User: The target is the GmrSD restriction endonucleases C-terminal domain-containing protein from Nocardiaceae.

Target sequence: MFDSAPALAKLATLAVKGRAPKTGYTEQFGPSGSDDNGVEGGHNGCDPRNDILRRDLVDLTYKSSTRDCVVATGTLDDTYTGTTIAFVRGQDTSTAVQIDHVFALSDAWQKGAQQPSPEQRRDLANDPRNLQAVDGPTNSKKSDSDAASWLPPNKSYRWTYVSRQIDVKALYRLWVTQAEKDAMSQVPHSC

Starting minibinder: QLDYTDKSKEGRKERSHKLIHLANNGKYKEFIEVYRKLSKKDRKYVKKMGKYVPNAPDLIEDAER

Predicted structure:
């Protein structure tokens, strides 16, 4: 029961281009730097990190007085490694589980994200379709690699992983390099 | 090389961008080390910018003990 055709068809619709320059990337996905502009956050609302933790973890507990917004503990069945990871919020433990941008922001900047408005770039940065809770050490190894440079060590997740990148690229009109397209196209054949 | 004594907006942005890069690339030990060297004003700015950086709140909590 393996059907790669819809995502391969979507991949075929993406523009194929080389990388744009990385210049200016770090200033483009955040809010402006004004000290008197509040950043909306969370006394009673939930932030994107805890939204993704609630979505991706099981057996959750929450910090009291946070209206079930702030995850205190949970269990991650990590898709990148295929292993089970305990999440415990705390000084030396919170970072065992990280939120990954499945299509990394610095890579997106080089592949079409320079053209959208600042608001659209913020949407990409916080879109739950581009966010996932994963093993911390594995996310560090992925860094900002594309599919030609890194794929999850858990081979059974690789097609889902590239399909999510394809979907995000299509939603935000971002392109692929030829090497990236070739790597994505080969994933169904290597499983 | 970060200049932790530079109180200009440009210096604050540079230190903040370093931390955002470290958070997005899973460089947690380095994030905590840099964050602990920051002034109170720098930390306030990083918390504001880090709202759009999903890993940053956990790293900040770790760095603040």
């Amino acid at each position: 029961m393996f059907d790669s055709a819809p995502a391969l068809a979507k991949l075929a619709t993406l523009a194929v281009k080389g990388r744009a320059p990385k210049t200016g990337y770090t200033e483009q996905f955040g809010p402006s730097g004004s000290d008197d502009n509040g950043v909306e956050g969370g006394h009673n609302g939930c932030d994107p990190r805890n939204d993704i933790l609630r979505r991706d973890l099981v057996d959750l507990t929450y910090k009291s007085s946070t209206r079930d917004c702030v995850v205190a503990t949970g269990t991650l069945d990590d898709t990148y490694t295929g292993t089970t990871i305990a999440f415990v919020r705390g000084q030396d433990t919170s970072t065992a589980v990280q939120i990954d941008h499945v299509f990394a922001l610095s890579d997106a900047w080089q592949k079409g994200a320079q053209q959208p408005s600042p608001e659209q770039r913020r949407d990409l940065a916080n879109d739950p379709r581009n966010l996932q809770a994963v093993d911390g050490p594995t996310n560090s190894k992925k860094s900002d690699s594309d599919a030609a440079s890194w794929l999850p060590p858990n081979k059974s997740y690789r097609w889902t992983y590239v399909s999510r990148q394809i979907d995000v690229k299509a939603l935000y009109r971002l392109w692929v390099t030829q090497a990236e397209k070739d790597a994505m196209s080969q994933v169904p054949h290597s499983c | 090389q970060l200049d932790y004594t530079d109180k200009s907006k440009e210096g604050r942005k540079e230190r903040s961008h370093k931390l955002i890069h470290l958070a997005n690339n899973g460089k947690y030990k380095e994030f905590i080390e840099v964050y602990r060297k920051l002034s109170k004003k720098d930390r306030k700015y990083v918390k504001k910018m880090g709202k759009y950086v999903p890993n940053a709140p956990d790293l900040i909590e770790d760095a603040e003990r």

Advisor: The complexes discussed here are modeled, and every binding outcome is a prediction drawn from them rather than a measurement.

User: What does D58E do to the binder?

Advisor: Predicted affinity is lower, so the starting design remains the current lead. Binder D58, in helix 4, forms salt bridges with target R49 and R89 and touches S94. Glutamate keeps the charge but yields no reliable pose, suggesting that side-chain length matters here.

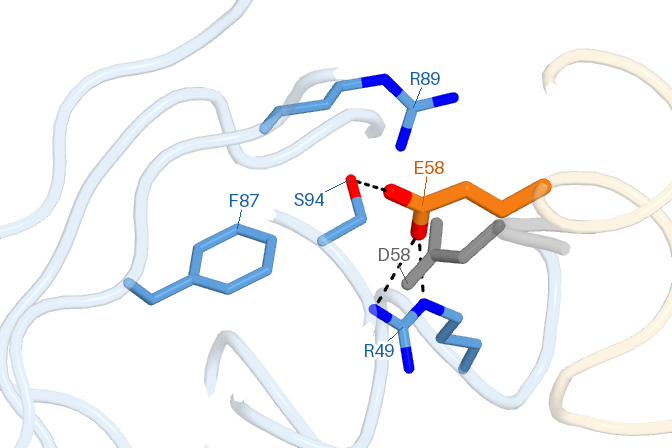
D58E is shown with the old side chain gray, the new one orange, and target R49, R89 and S94 blue. The close-ups each come from a single predicted structure, whose polar contacts are dashed; the text follows the consensus of the predictions, so the two can differ.

User: And D62E, in the same helix?

Advisor: It is predicted to be damaging and is dropped. Binder D62 rests against target Q91. With the longer acid, the binder cannot be placed confidently, leaving the cause unclear.

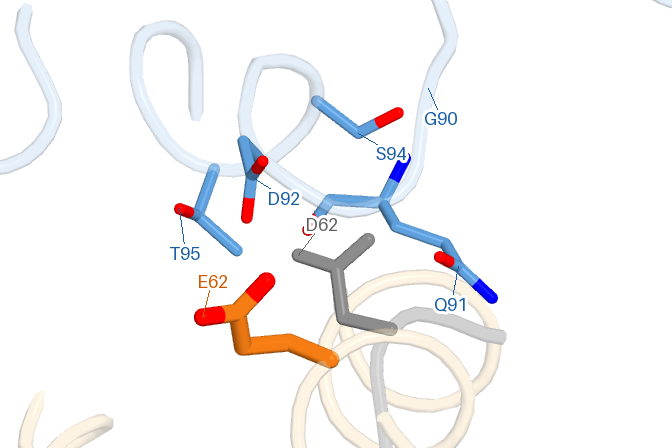
D62E appears beside target Q91, D92 and T95.

User: What about H17D + Y28A?

Advisor: Predicted affinity is higher, and this design becomes the current lead. In helix 1, binder D17 keeps histidine's contacts with target T26 and E27, despite sharing E27's charge. In helix 2, A28 still touches target T95 but loses tyrosine's packing and hydrogen bond with Q98. These contacts do not explain the gain, and neither mutation can be credited alone.

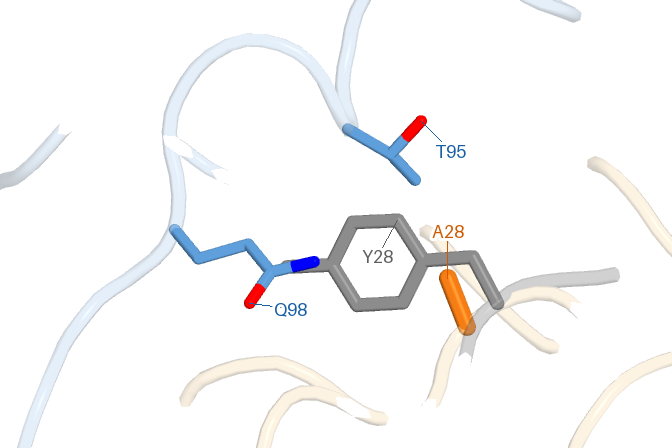
Y28A is shown with target T95 and Q98.

User: How does G26Y + N55Q fare?

Advisor: Predicted affinity is far lower, so neither is kept. The backbone of binder loop residue G26 hydrogen-bonds to target S140. N55, in helix 4, hydrogen-bonds to target R49 and the I99 backbone while touching Q98. No dependable pose emerges, and either larger side chain might crowd the site.

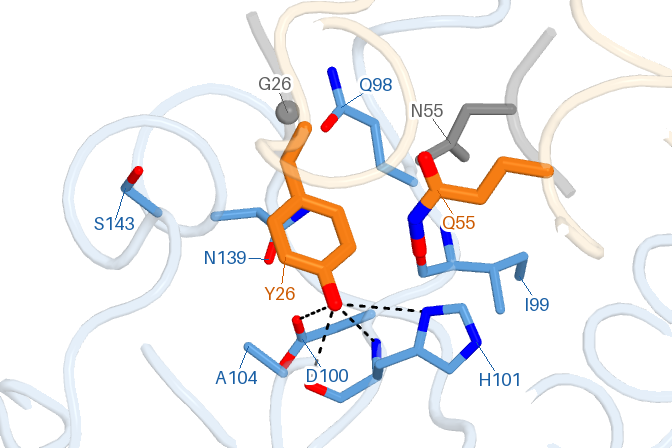
G26Y + N55Q appears among target Q98, I99, H101 and N139.

User: What happens with Y52M + R65I?

Advisor: The pair is predicted to be damaging, and the current lead stands. Binder loop position 52 trades target G38 and V39 for D35 and D47, keeping P48. At the binder's end, I65 still touches target Q91 but loses arginine's salt bridge to D92. Either change could be responsible.

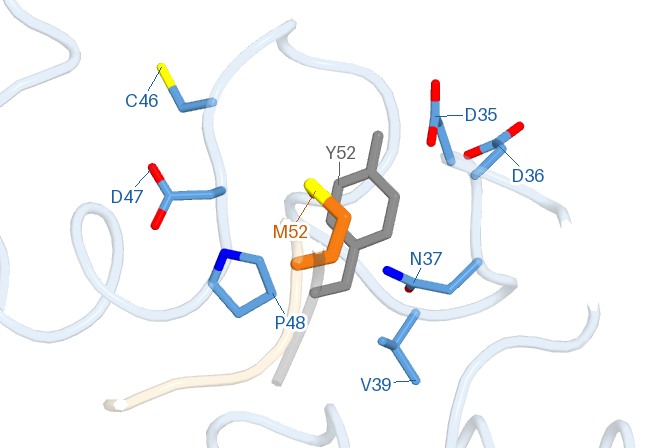
Y52M is shown near target D35, V39, D47 and P48.

User: And N55T by itself?

Advisor: It is predicted to be severely damaging and is discarded. The model finds no trustworthy pose. Threonine is shorter and branched, so it probably cannot reproduce asparagine's hydrogen bonds to target R49 and the I99 backbone.

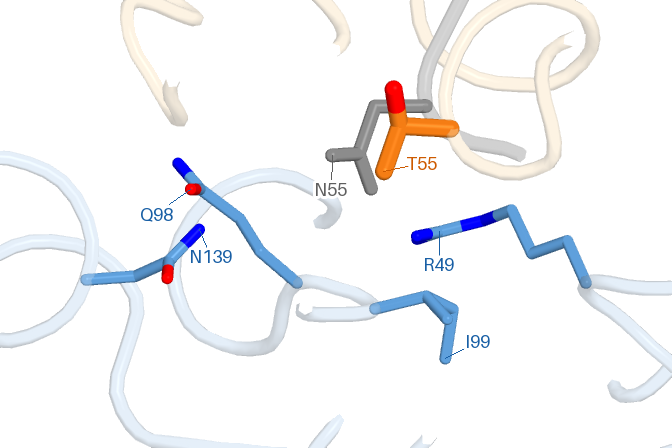
N55T appears with target R49, Q98 and I99.

User: What does D62I do?

Advisor: Predicted affinity is higher, so I62 joins the current lead. Binder D62 hydrogen-bonds to the backbone of target D92 but sits near its negative charge. Isoleucine keeps the packing against target Q91 and hydrogen-bonds to it through its own backbone, while binder D58 loses contact with target S94. Relief of repulsion is a plausible reason, consistent with glutamate failing to help.

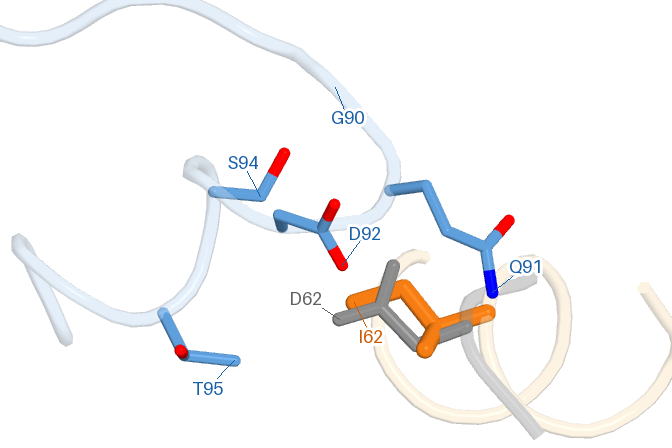
D62I is shown beside target Q91, D92 and S94.

User: How about H21D?

Advisor: This mutation is predicted to be advantageous and is carried forward. In helix 1, binder D21 retains histidine's packing against target Y25 and adds a hydrogen bond to it. That bond may outweigh losses elsewhere, including the one from binder N25 to the target D144 backbone.

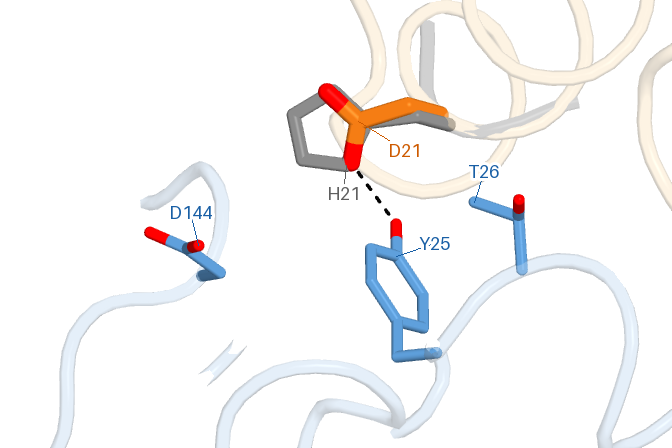
H21D appears with target Y25, T26 and D144.

User: And N24F?

Advisor: Predicted affinity is higher, making this design the current lead. Binder N24, in helix 1, only grazes target Y25, H101 and L105. Phenylalanine packs against these plus F29 and G30, probably filling a partly hydrophobic patch. Binder D21 also gains a salt bridge to target K22, and binder M49 a contact with target P31.

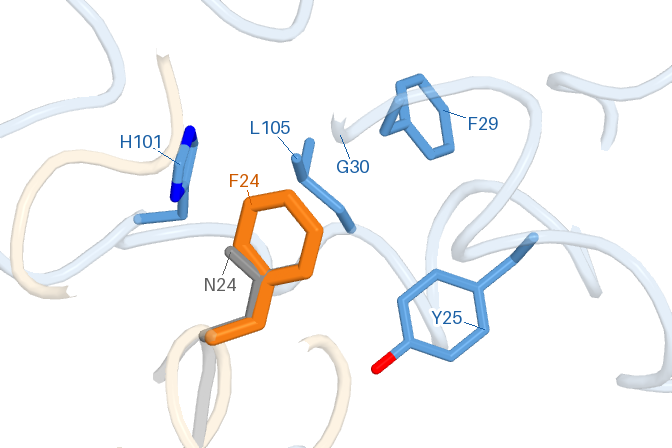
N24F is shown among target Y25, F29, G30, H101 and L105.

User: What about I20R?

Advisor: Predicted affinity is lower, so I20 stays. This helix 1 residue lies against target T26, whereas arginine hydrogen-bonds to the T26 backbone. The new bond apparently fails to repay the lost packing and the loss of binder D21's salt bridge to target K22.

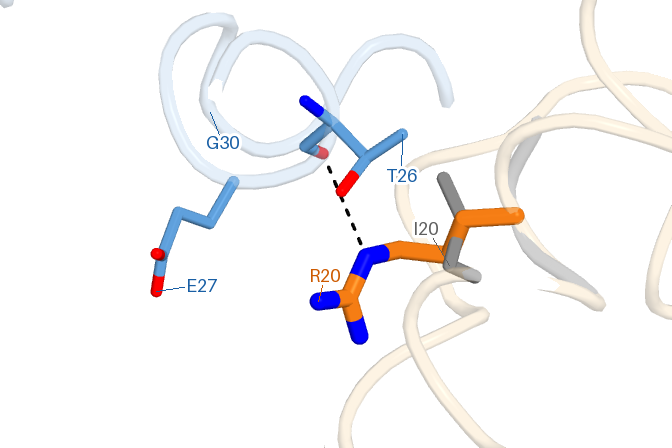
I20R appears near target T26, E27 and G30.

User: How does I20H + P54W compare?

Advisor: It is predicted to be strongly damaging and is set aside. Binder H20 has no lasting contact with the target. Loop residue P54 touches target I99 and H101, while tryptophan also reaches target P48, R49, I52, N126 and L131. However, the pose shifts, and binder K13 and D21 lose their salt bridges. The bulky ring may displace the binder, though its effect is not isolated.

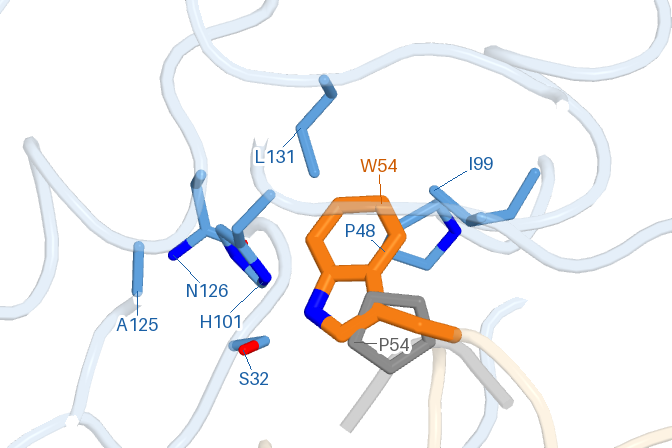
P54W is shown among target P48, I99, H101, N126 and L131.

User: And G26T + N55T?

Advisor: Predicted affinity is much lower, leaving the current lead unchanged. Binder G26 makes backbone hydrogen bonds to target Q98 and S140, and binder N55 bonds to target R49 and I99, but the mutant has no credible pose. N55T may suffice to explain this, given its earlier result, so the effect of G26T is unknown.

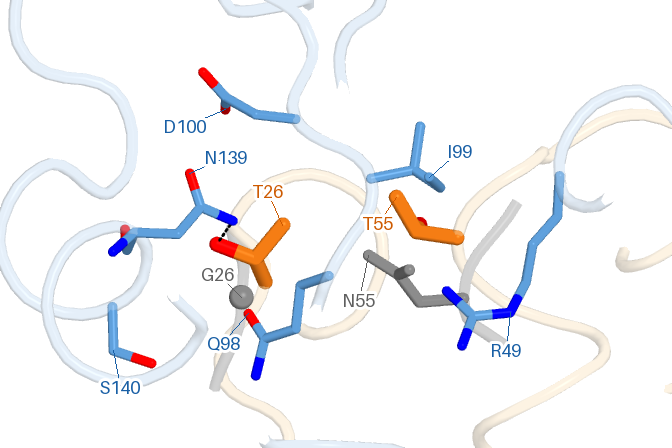
G26T + N55T appears with target R49, Q98, I99 and S140.

User: What does D21I + P54V do?

Advisor: Predicted affinity is far lower, and both are dropped. Binder I21 touches target Y25 and T26 but cannot make aspartate's salt bridge to K22 or hydrogen bond to Y25. Binder V54 keeps target I99 and exchanges H101 for P48 and R49. The lost polar bonds are a plausible cost, as is giving up proline's rigidity.

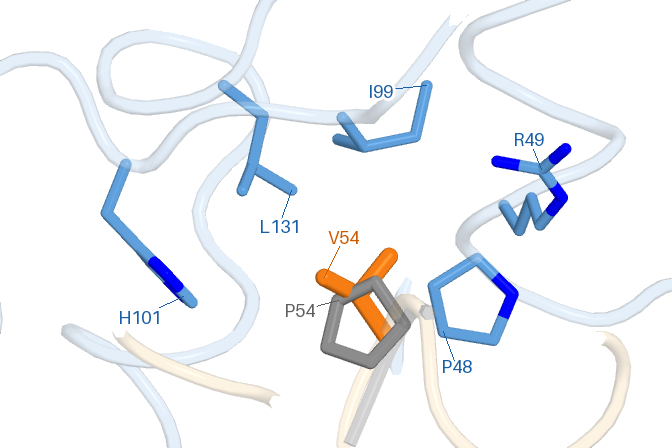
P54V is shown near target P48, R49, I99 and H101.

User: How about V53L?

Advisor: It is predicted to be damaging, so V53 remains. This binder loop residue sits against target G30, while leucine finds no stable contact. Binder F24 also loses target F29 and G30, suggesting that the longer side chain disturbs nearby packing.

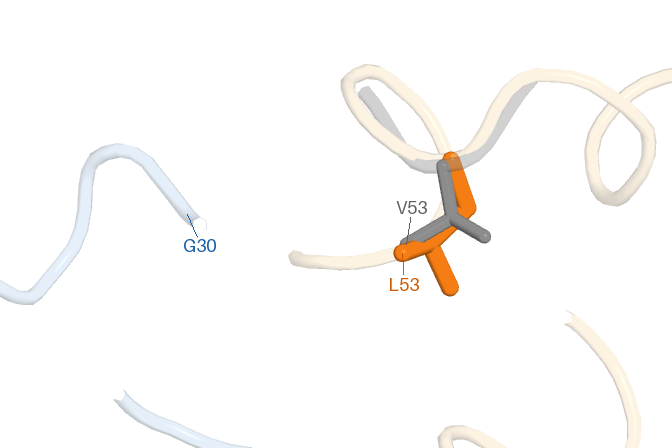
V53L appears beside target G30.

User: What happens with Y52Q + N55Q?

Advisor: The pair is predicted to be very damaging and is not kept. Binder Y52 touches target G33 and S34, whereas Q52 hydrogen-bonds to the backbones of T26, F29 and G30. Binder Q55 merely touches target R49, without asparagine's hydrogen bonds. That loss may matter most, but the mutations cannot be separated here.

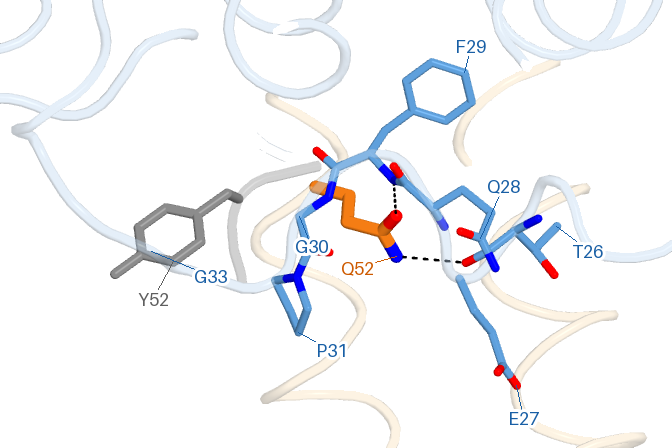
Y52Q is shown with target T26, F29, G30 and G33.

User: And M49E?

Advisor: Predicted affinity is much lower, so the current lead keeps M49. This helix 3 methionine rests on target P31, while glutamate holds no steady contact, and binder F24 loses target F29 and G30. A charged group probably suits the nonpolar proline ring poorly.

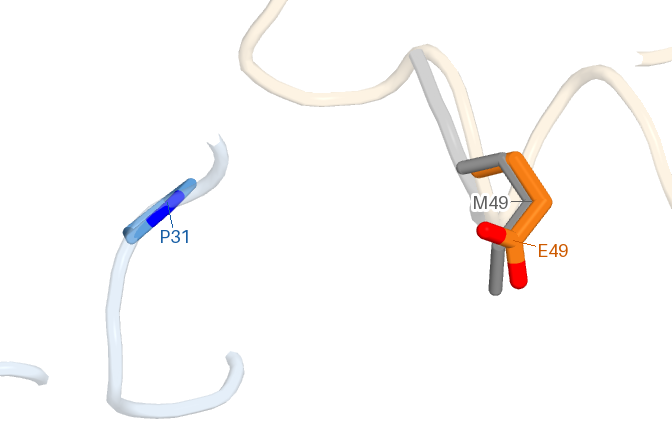
M49E appears beside target P31.

User: What about F24K?

Advisor: It is predicted to be severely damaging and is rejected. No reliable pose remains. A flexible, charged lysine is presumably a poor substitute for the ring lying against target Y25, F29, G30, H101 and L105.

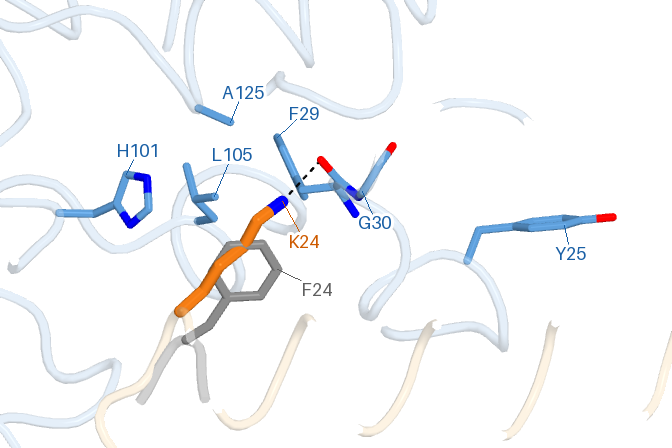
F24K is shown among target Y25, F29, H101 and L105.

User: How does D21G + K48D fare?

Advisor: Predicted affinity is far lower, and neither is adopted. Binder G21 only brushes target Y25 and T26, giving up aspartate's bonds to K22 and Y25. In helix 3, K48 scarcely reaches target P31, and D48 has no persistent contact. Binder F24 also loses target Y25 and G30. The contacts point toward D21G, though the charge reversal could contribute.

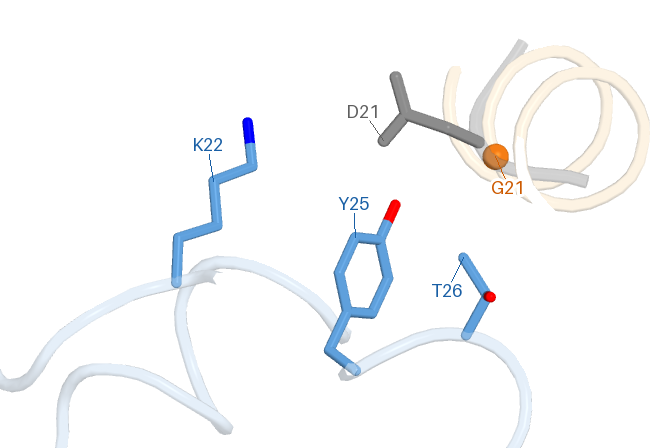
D21G appears with target K22, Y25 and T26.

User: Which design is best overall, and what does this target want from a binder?

Advisor: The best carries H17D + H21D + N24F + Y28A + D62I, with a confidently modeled interface and far higher predicted affinity than the start.

Its sequence: QLDYTDKSKEGRKERSDKLIDLAFNGKAKEFIEVYRKLSKKDRKYVKKMGKYVPNAPDLIEIAER

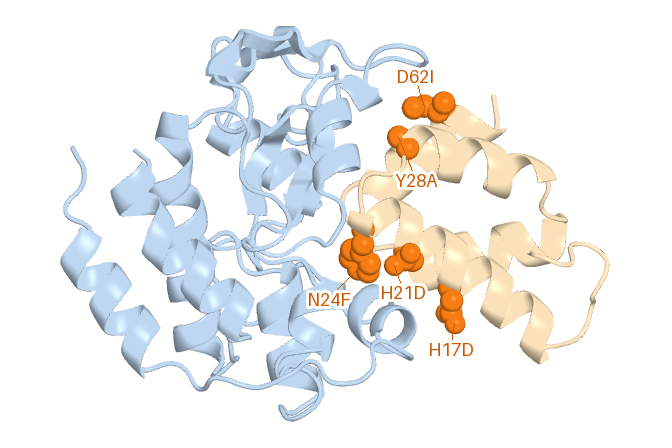
The whole final complex shows the target in pale blue, the binder in pale orange, and side chains that differ from the start as orange spheres.

The predictions favor an aromatic ring at binder position 24, against target Y25, F29, H101 and L105, and aspartate at 21 to engage target K22 and Y25. In helix 4, they favor asparagine at 55 for target R49 and the I99 backbone, aspartate at 58 for target R49 and R89, and uncharged isoleucine at 62, beside target Q91 and D92. Nonpolar binder residues I20, M49 and V53 cover target T26, P31 and G30, respectively. Support for binder D17, G26, A28, Y52, P54 and R65 is less direct, since those positions change only in pairs.

The predictions argue against putting charge in place of nonpolar packing, as in I20R, F24K and M49E, and against lengthening side chains that already fit, as in D58E and V53L. They also disfavor designs that add contacts while sacrificing established salt bridges and hydrogen bonds.